# Designing a minibinder against flagellar FliJ

A tyrosine sits in the middle of this helical site on the flagellar FliJ protein from Rhodospirillales, with small and nonpolar residues around it and arginines and lysines nearby. The binder is a 64-residue minibinder that meets the site with two helices. Every structure and binding effect here comes from computation, and none from measurement.

Target sequence: MSSGLHTLIRLHKWRLDEKRRALAELQALADKLAQDTARLEREILAEQEIARSSPEASFGYGNFAKQAIERRKRLAQSVAQVEHQIAEATEEMAEAFQELKRYELAQEGRDRREDAKRKTRENAALDEVALSGFTRRREH

Starting binder: GLSPESLERAFDRVIAEYSSAFRAFRRSRKGGRRSRDLKKEAEEFLDFMFDLTDLLLGFLDKEA

The predicted pose of the binder on its target:
Amino acid sequence: MSSGLHTLIRLHKWRLDEKRRALAELQALADKLAQDTARLEREILAEQEIARSSPEASFGYGNFAKQAIERRKRLAQSVAQVEHQIAEATEEMAEAFQELKRYELAQEGRDRREDAKRKTRENAALDEVALSGFTRRREH
Amino acid sequence: GLSPESLERAFDRVIAEYSSAFRAFRRSRKGGRRSRDLKKEAEEFLDFMFDLTDLLLGFLDKEA
């Protein structure tokens, strides 16, 4: 009974850690996508500046911009997908945390009852020793 | 109204207009009035491409 709850607590701790790691991976991916988006935006501004200053370079701007806008669109789609996955992973982690807490509280309640029983027996045994010692002294 | 798809089609048309104006400029006799007008036209289409780029990026920022 006691070892079963300890095993379930270990299992649910492992499950919670699995969910925590999955969420961390998604958060890292979101950060990478944000960095990629910022880099693309800087790249577009740099190309516009080049196109303003060089007639030969300006000839290619249209094709560059079409590709850059398509890349930005794909990044936006990826960000939306990852944000949805983060929301789901956050819910799953919260559920795993609540489940772990149910088992931990159950074990704590059992531990308090067993401590109370042990202290009751200890007090009775100490009372018995005190009475036995008093009786021996008086007989003497 | 104004949708990302319609802006993309407008962008394709402006690219074509820029290419046409630029080719005409390159073929024109340098220093003449026609050459200056063609250069100005190409520059105006380039600026229009920048404005359309900004609008399209703005739509994508709102969708994020």

In the starting model, the binder's first helix runs along target Pro55 to Lys73, while its second gathers Leu46, Met49, Phe50 and Thr53 around target Tyr61. Each candidate makes substitutions in the running best, initially this starting binder.

## Candidate 1

Under Tyr18 to His and Arg23 to Phe, the predicted affinity moves upward. The smaller histidine keeps the hydrogen bond to target Ser58 and the packing on Phe59, while neither side chain at binder position 23 makes steady contact. The second helix gains contacts with target Pro55, Ser58 and Arg52. Neither substitution can be credited alone, and both carry forward in the new running best.

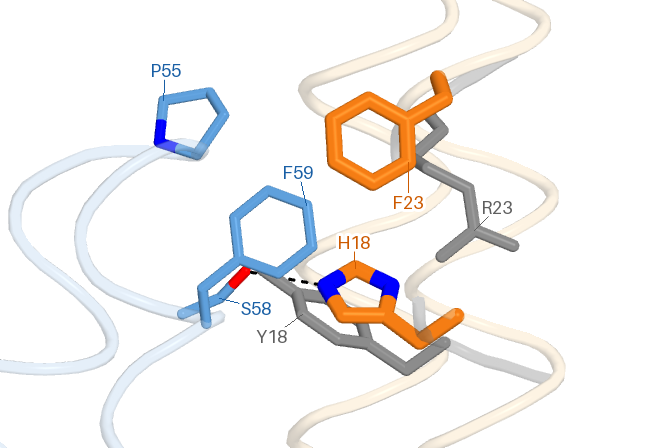
Tyr18 to His and Arg23 to Phe near target Pro55, Ser58 and Phe59, with old side chains gray, new ones orange and target residues blue. Dashes in these pictures mark polar contacts in a single prediction; a bond that most other predictions lack is treated as absent in the text.

## Candidate 2

Phe22 to Tyr with Leu57 to Ile vs. the running best: predicted to be about equivalent. The tyrosine stays on target Phe59, adds packing on Pro55 and hydrogen-bonds to Glu56, but the isoleucine only grazes target Ile44 and Arg72, where leucine packed. Gain and loss may cancel, and neither is kept.

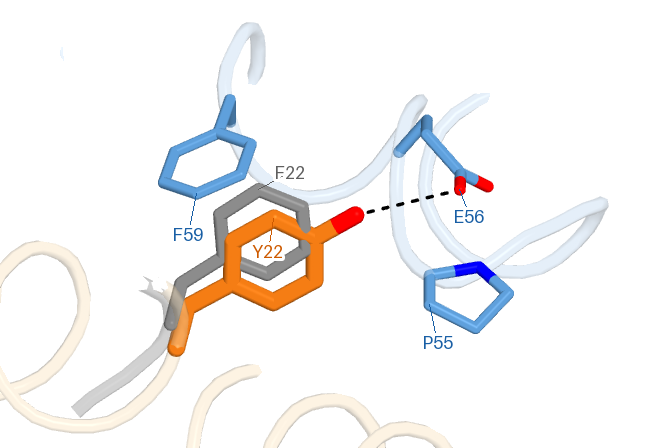
Phe22 to Tyr beside target Pro55, Glu56 and Phe59.

## Candidate 3

If the binder is given Leu46 to Gln and Leu56 to Tyr, it is predicted to bind much worse. Leu46 packs on target Ala51, Arg52, Ser58 and Tyr61; glutamine retains only Ser58. The new tyrosine keeps target Ile69 and hydrogen-bonds to Lys73, but binder Asp47 loses its salt bridge to target Arg52.

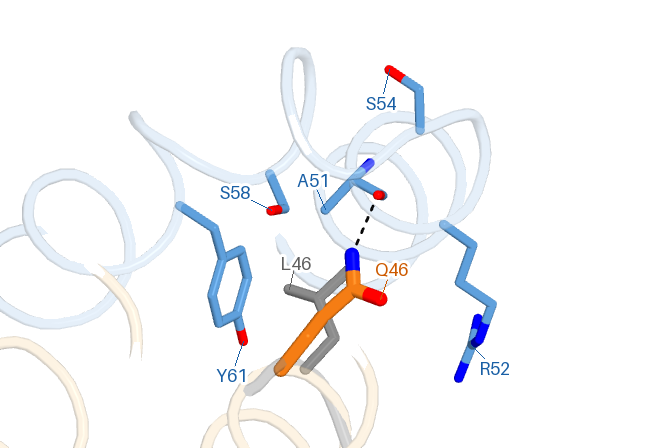
Leu46 to Gln among target Ala51, Arg52, Ser58 and Tyr61.

## Candidate 4

Under Phe50 to Gln and Leu56 to Val, the predicted affinity falls sharply. No reliable binding pose emerges. Phe50 ordinarily lies against target Gln48, Arg52 and Tyr61, and Leu56 against target Ile69, so shrinking both plausibly removes too much nonpolar surface.

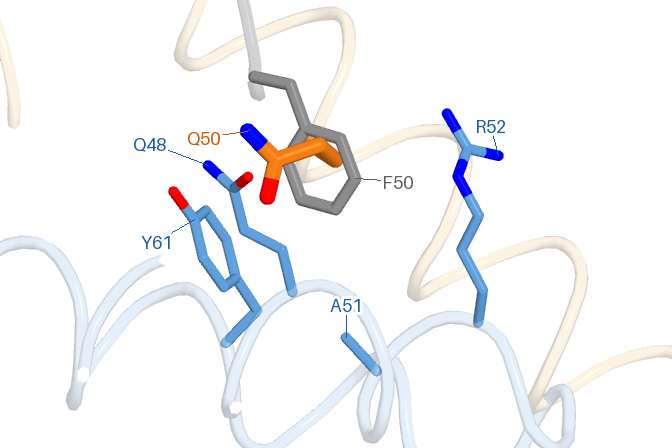
Phe50 to Gln, laid onto the earlier design's pose, near target Gln48, Arg52 and Tyr61.

## Candidate 5

Ala42 to Gly with Phe50 to Tyr vs. the running best: predicted to be far weaker. The tyrosine preserves the ring's packing and adds a hydrogen bond to the backbone of target Gln48, while glycine gives up target Pro55. The contacts scarcely explain so large a drop; glycine may loosen the helix, or the hydroxyl may be costly to bury.

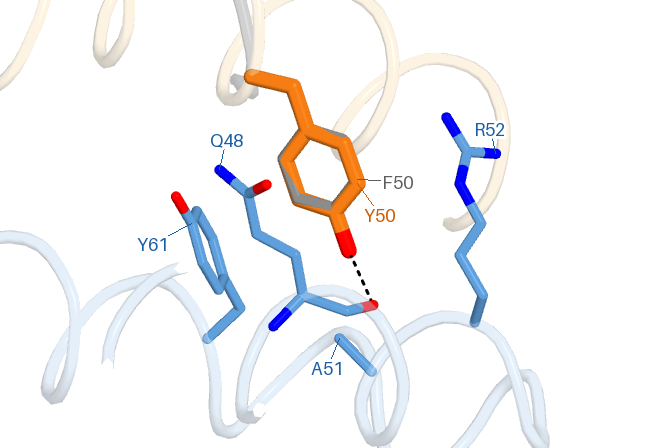
Phe50 to Tyr among target Gln48, Ala51, Arg52 and Tyr61.

## Candidate 6

Given Arg26 to Asn and Leu46 to Ala, the binder is expected to bind about as well as before. Position 26 makes no steady contact either way. Alanine surrenders nearly all the leucine's packing, while binder His18, Phe23 and Lys39 pick up target Ser58, Phe59 and Pro55, respectively, perhaps compensating. The running best stays.

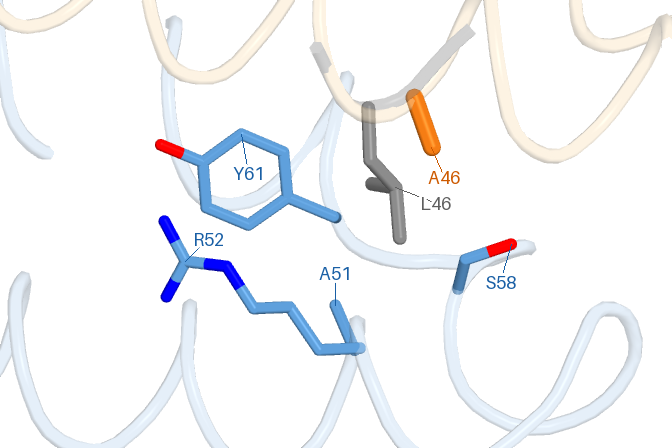
Leu46 to Ala near target Ala51, Arg52, Ser58 and Tyr61.

## Candidate 7

Under Phe50 to Asn and Thr53 to Leu, the modelled affinity moves downward. Asparagine hydrogen-bonds to target Gln48 and Tyr61 but loses the packing on Arg52 and Tyr61. Leucine trades threonine's hydrogen bond to target Tyr61 for contact with Ile69. The new polar contacts seem a poor exchange for the ring.

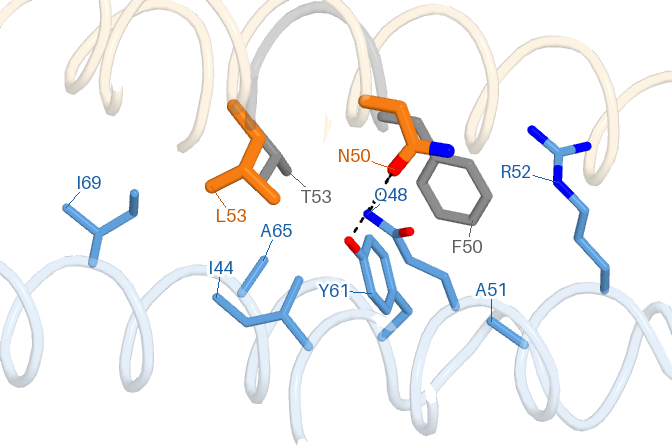
Phe50 to Asn and Thr53 to Leu near target Gln48, Arg52, Tyr61 and Ile69.

## Candidate 8

Glu8 to Arg with Leu46 to Val vs. the running best: predicted weaker. The charge reversal moves the salt bridge from target Lys73 to Glu70. Valine holds target Ala51 and Arg52 but misses Ser58 and Tyr61. Since alanine is tolerated here in candidate 6, lost packing alone is an unlikely explanation.

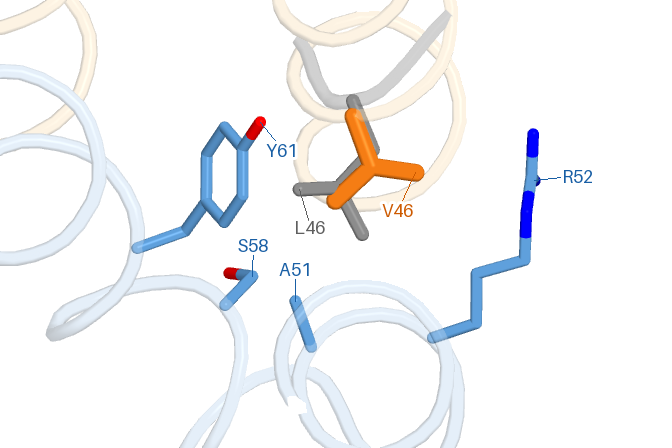
Leu46 to Val near target Ala51, Arg52, Ser58 and Tyr61.

## Candidate 9

If the binder is given Glu43 to Leu and Leu46 to Phe, it is predicted to bind worse. The new leucine packs on target Pro55, and the ring keeps target Ala51, Ser58 and Tyr61. Target Arg52, however, loses its packing with binder position 46 and its salt bridge with binder Asp47, possibly because the ring crowds the helix.

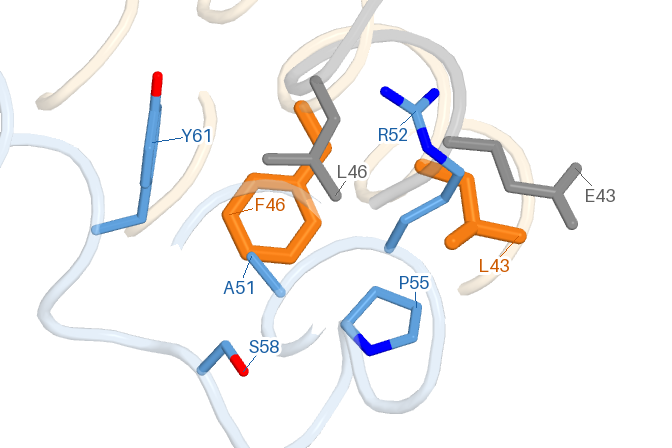
Leu46 to Phe and Glu43 to Leu near target Ala51, Arg52, Pro55 and Tyr61.

## Candidate 10

Under His18 to Asn and Glu63 to Trp, the computed affinity drops. Asparagine loses the hydrogen bond to target Ser58 and merely brushes Phe59, while binder position 63 remains without a steady partner. A ring at position 18 may be what lets one side chain both bond and pack.

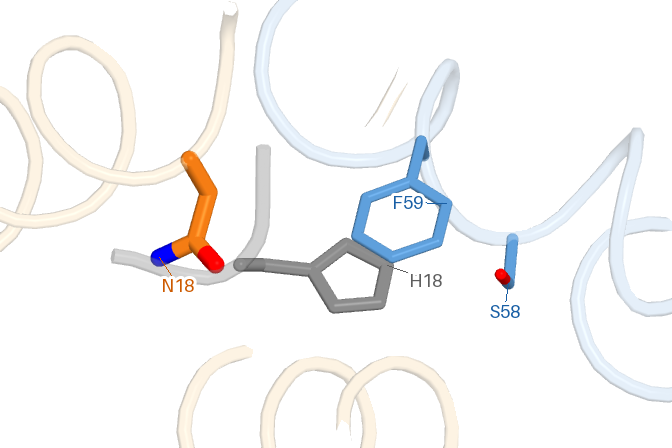
His18 to Asn beside target Ser58 and Phe59.

## Candidate 11

Phe11 to Trp with Thr53 to Tyr vs. the running best: predicted to be much weaker. Tryptophan covers the same target residues, Ala65, Lys66 and Ile69. The tyrosine abandons the hydrogen bond to target Tyr61 and packs on Ile44 and Ile69. That lost bond, or the added bulk, could be responsible.

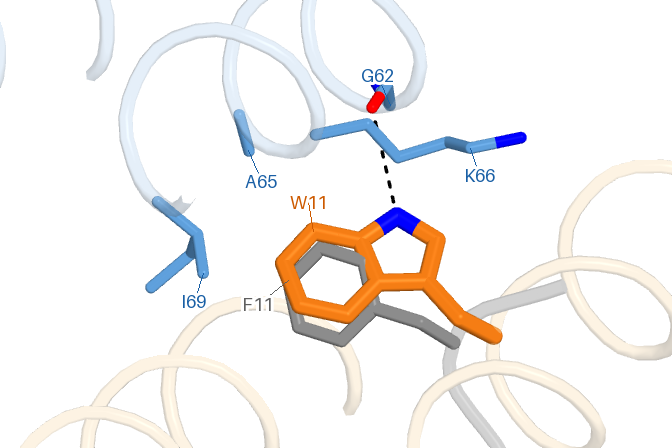
Phe11 to Trp against target Ala65, Lys66 and Ile69.

## Candidate 12

Given Phe50 to Lys and Leu60 to Arg, the binder is expected to bind far worse. The complex cannot be modelled with confidence. Phe50 normally packs on target Arg52 and Leu60 on target Arg72 and Lys73, so both substitutions put positive charge where it would probably be repelled.

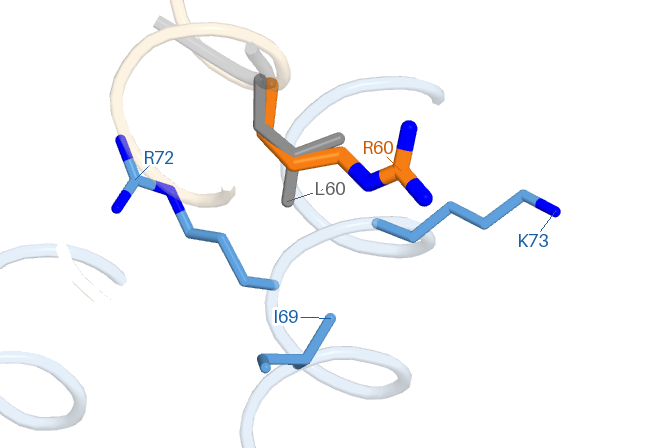
Leu60 to Arg near target Ile69, Arg72 and Lys73.

## Candidate 13

Under Leu46 to Gln and Phe50 to Thr, the predicted affinity moves steeply downward. This time glutamine keeps target Ala51, Arg52 and Tyr61 and hydrogen-bonds to Ser58, but threonine reaches only target Gln48. Two polar side chains likely cover the face of target Tyr61 poorly.

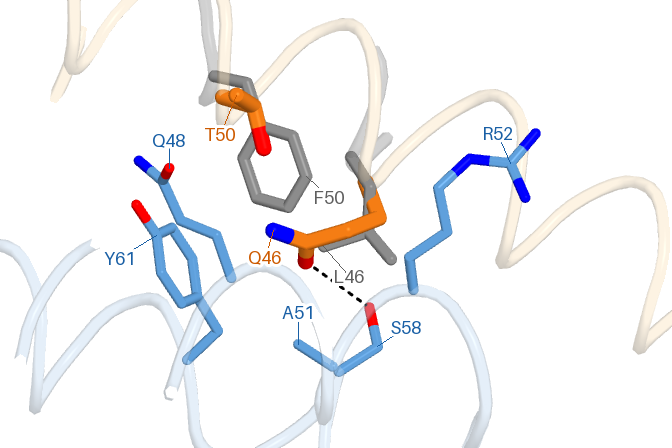
Leu46 to Gln and Phe50 to Thr near target Gln48, Arg52, Ser58 and Tyr61.

## Candidate 14

Glu8 to Asp with Leu46 to Tyr vs. the running best: predicted to be far weaker. With no dependable pose, the cause is uncertain. The shorter aspartate might miss glutamate's partner, target Lys73, and tyrosine might overfill the space between target Ala51 and Ser58.

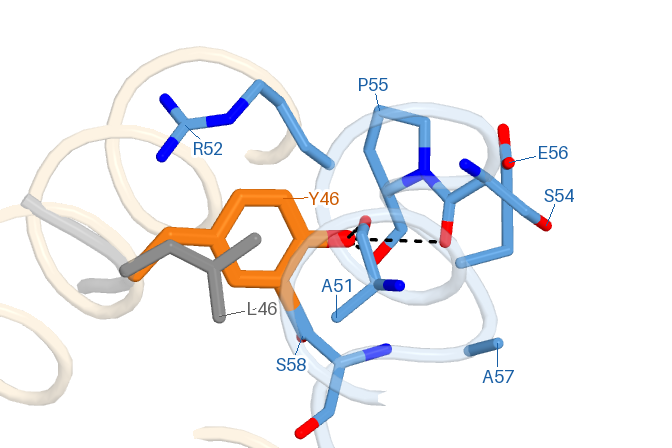
Leu46 to Tyr near target Ala51, Arg52, Pro55 and Ser58.

## Candidate 15

If the binder is given Phe22 to Val and Thr53 to Ala, it is predicted to bind much worse. Its placement on the target becomes uncertain. The pair removes both the ring lying on target Phe59 and the hydroxyl bonded to target Tyr61, and either loss could matter.

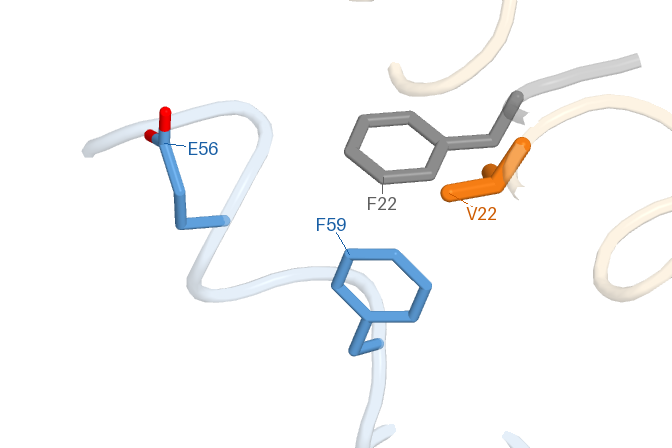
Phe22 to Val near target Glu56 and Phe59.

## Candidate 16

Under Leu38 to Met and Leu46 to Ile, the expected affinity declines. Methionine only skims target Pro55, as leucine did. Isoleucine keeps target Ala51, Arg52 and Ser58 but loses Tyr61. Like valine, it branches next to the backbone, which may suit this helix less well than leucine or alanine.

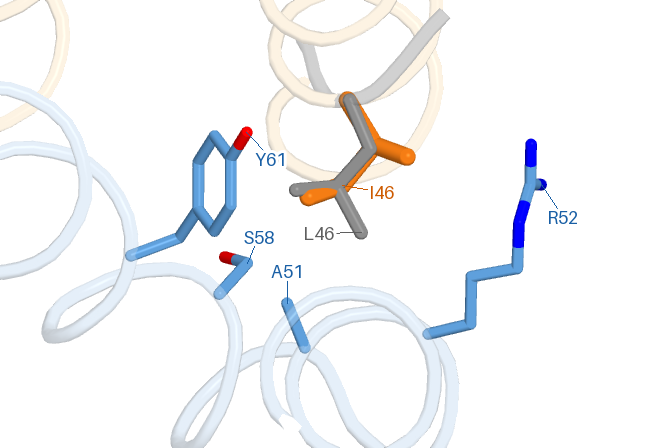
Leu46 to Ile near target Ala51, Arg52, Ser58 and Tyr61.

## Candidate 17

Phe22 to Tyr with Glu63 to Leu vs. the running best: predicted to be roughly equivalent. Tyrosine extends the ring's packing from target Phe59 to Pro55 and Glu56, and leucine finds target Ala76, where glutamate had no steady contact. These additions at the edges of the site bring no evident benefit and are not kept.

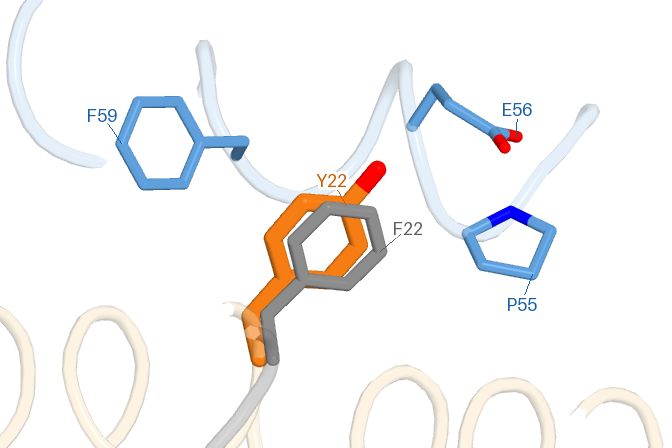
Phe22 to Tyr against target Pro55, Glu56 and Phe59.

## Candidate 18

Given Leu60 to Lys and Glu63 to Asn, the binder is predicted to bind worse. Lysine stays against target Lys73 but leaves Arg72, and binder Glu8 loses its salt bridge to target Lys73. Binder position 63 still makes no steady contact. The shift toward positive charge probably suits this basic patch badly.

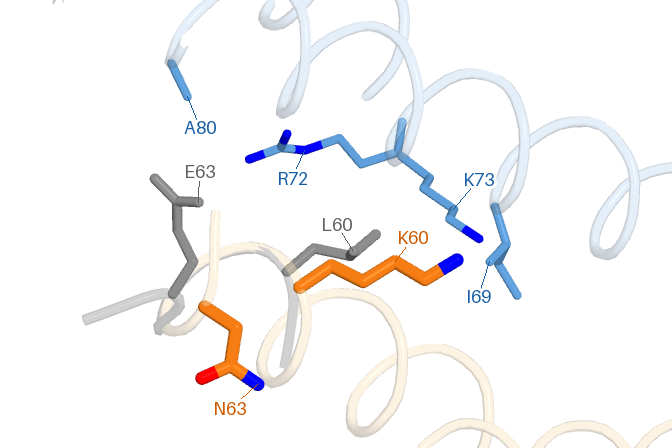
Leu60 to Lys and Glu63 to Asn near target Ile69, Arg72 and Lys73.

## Candidate 19

Under Met49 to Gln and Leu60 to Ile, the predicted affinity rises. Glutamine keeps methionine's packing on target Tyr61 and adds a hydrogen bond to the backbone of Gly62, which has no side chain to shield it. Isoleucine preserves the contacts with target Arg72 and Lys73. Binder Phe23 also settles on target Phe59, though binder Ala42 and Phe45 lose their contacts. The new bond is a plausible contributor, but it is not tested alone. Both substitutions are kept.

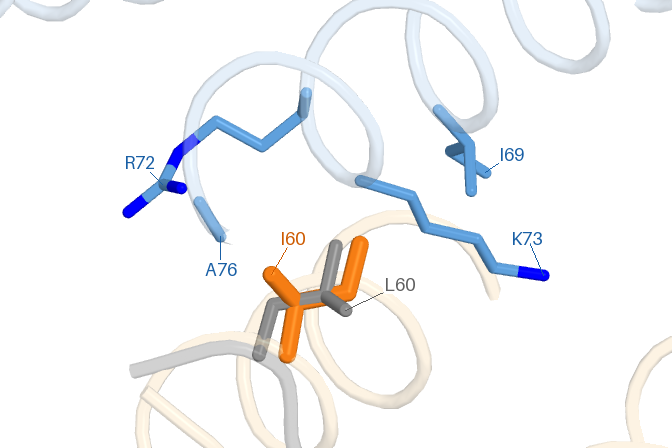
Leu60 to Ile near target Ile69, Arg72, Lys73 and Ala76.

## What the target favors

Candidate 19 is the best design overall, carrying Tyr18 to His, Arg23 to Phe, Met49 to Gln and Leu60 to Ile. It is predicted to bind far better than the starting binder, with a confidently modelled interface.

Final binder: GLSPESLERAFDRVIAEHSSAFFAFRRSRKGGRRSRDLKKEAEEFLDFQFDLTDLLLGFIDKEA

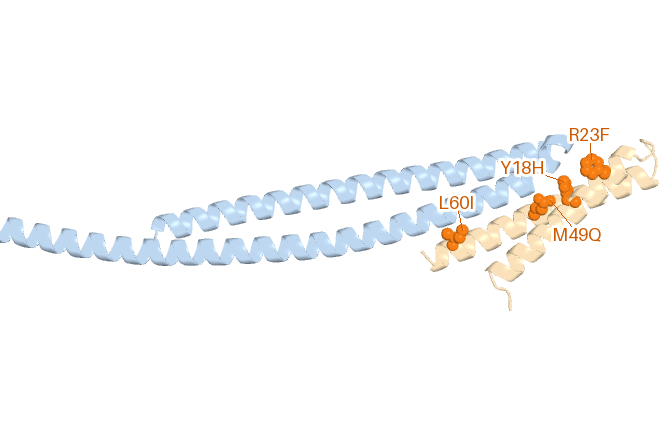
The whole final complex, with the target pale blue, the binder pale orange and side chains that differ from the start as orange spheres.

Substitutions always come in pairs here, so preferences at single positions are inferences. The predictions favor surrounding target Tyr61 with binder Phe50 and Leu46 for packing, Thr53 for a hydrogen bond, and Gln49, which also reaches the target backbone. Every candidate replacing Phe50 or Thr53 fares worse. At binder position 46, only alanine appears in a candidate that matches leucine.

Near target Ser58 and Phe59, the predictions favor a hydrogen-bonding ring at binder position 18 and phenylalanine or tyrosine at 22. Nonpolar binder residues Phe11, Ile15, Leu56, Leu57 and Ile60 cover the rest of the site, while binder Glu8, Asp12, Asp47 and Asp61 pair with target Lys73, Lys66, Arg52 and Arg72, respectively.

The predictions argue against positive charge at binder position 60, polar replacements for Phe50, and aromatic, polar or beta-branched side chains at 46. Extra edge contacts from binder positions 22 and 63 bring no predicted gain in these candidates, so the packing and hydrogen bonds around target Tyr61 are the first things to preserve.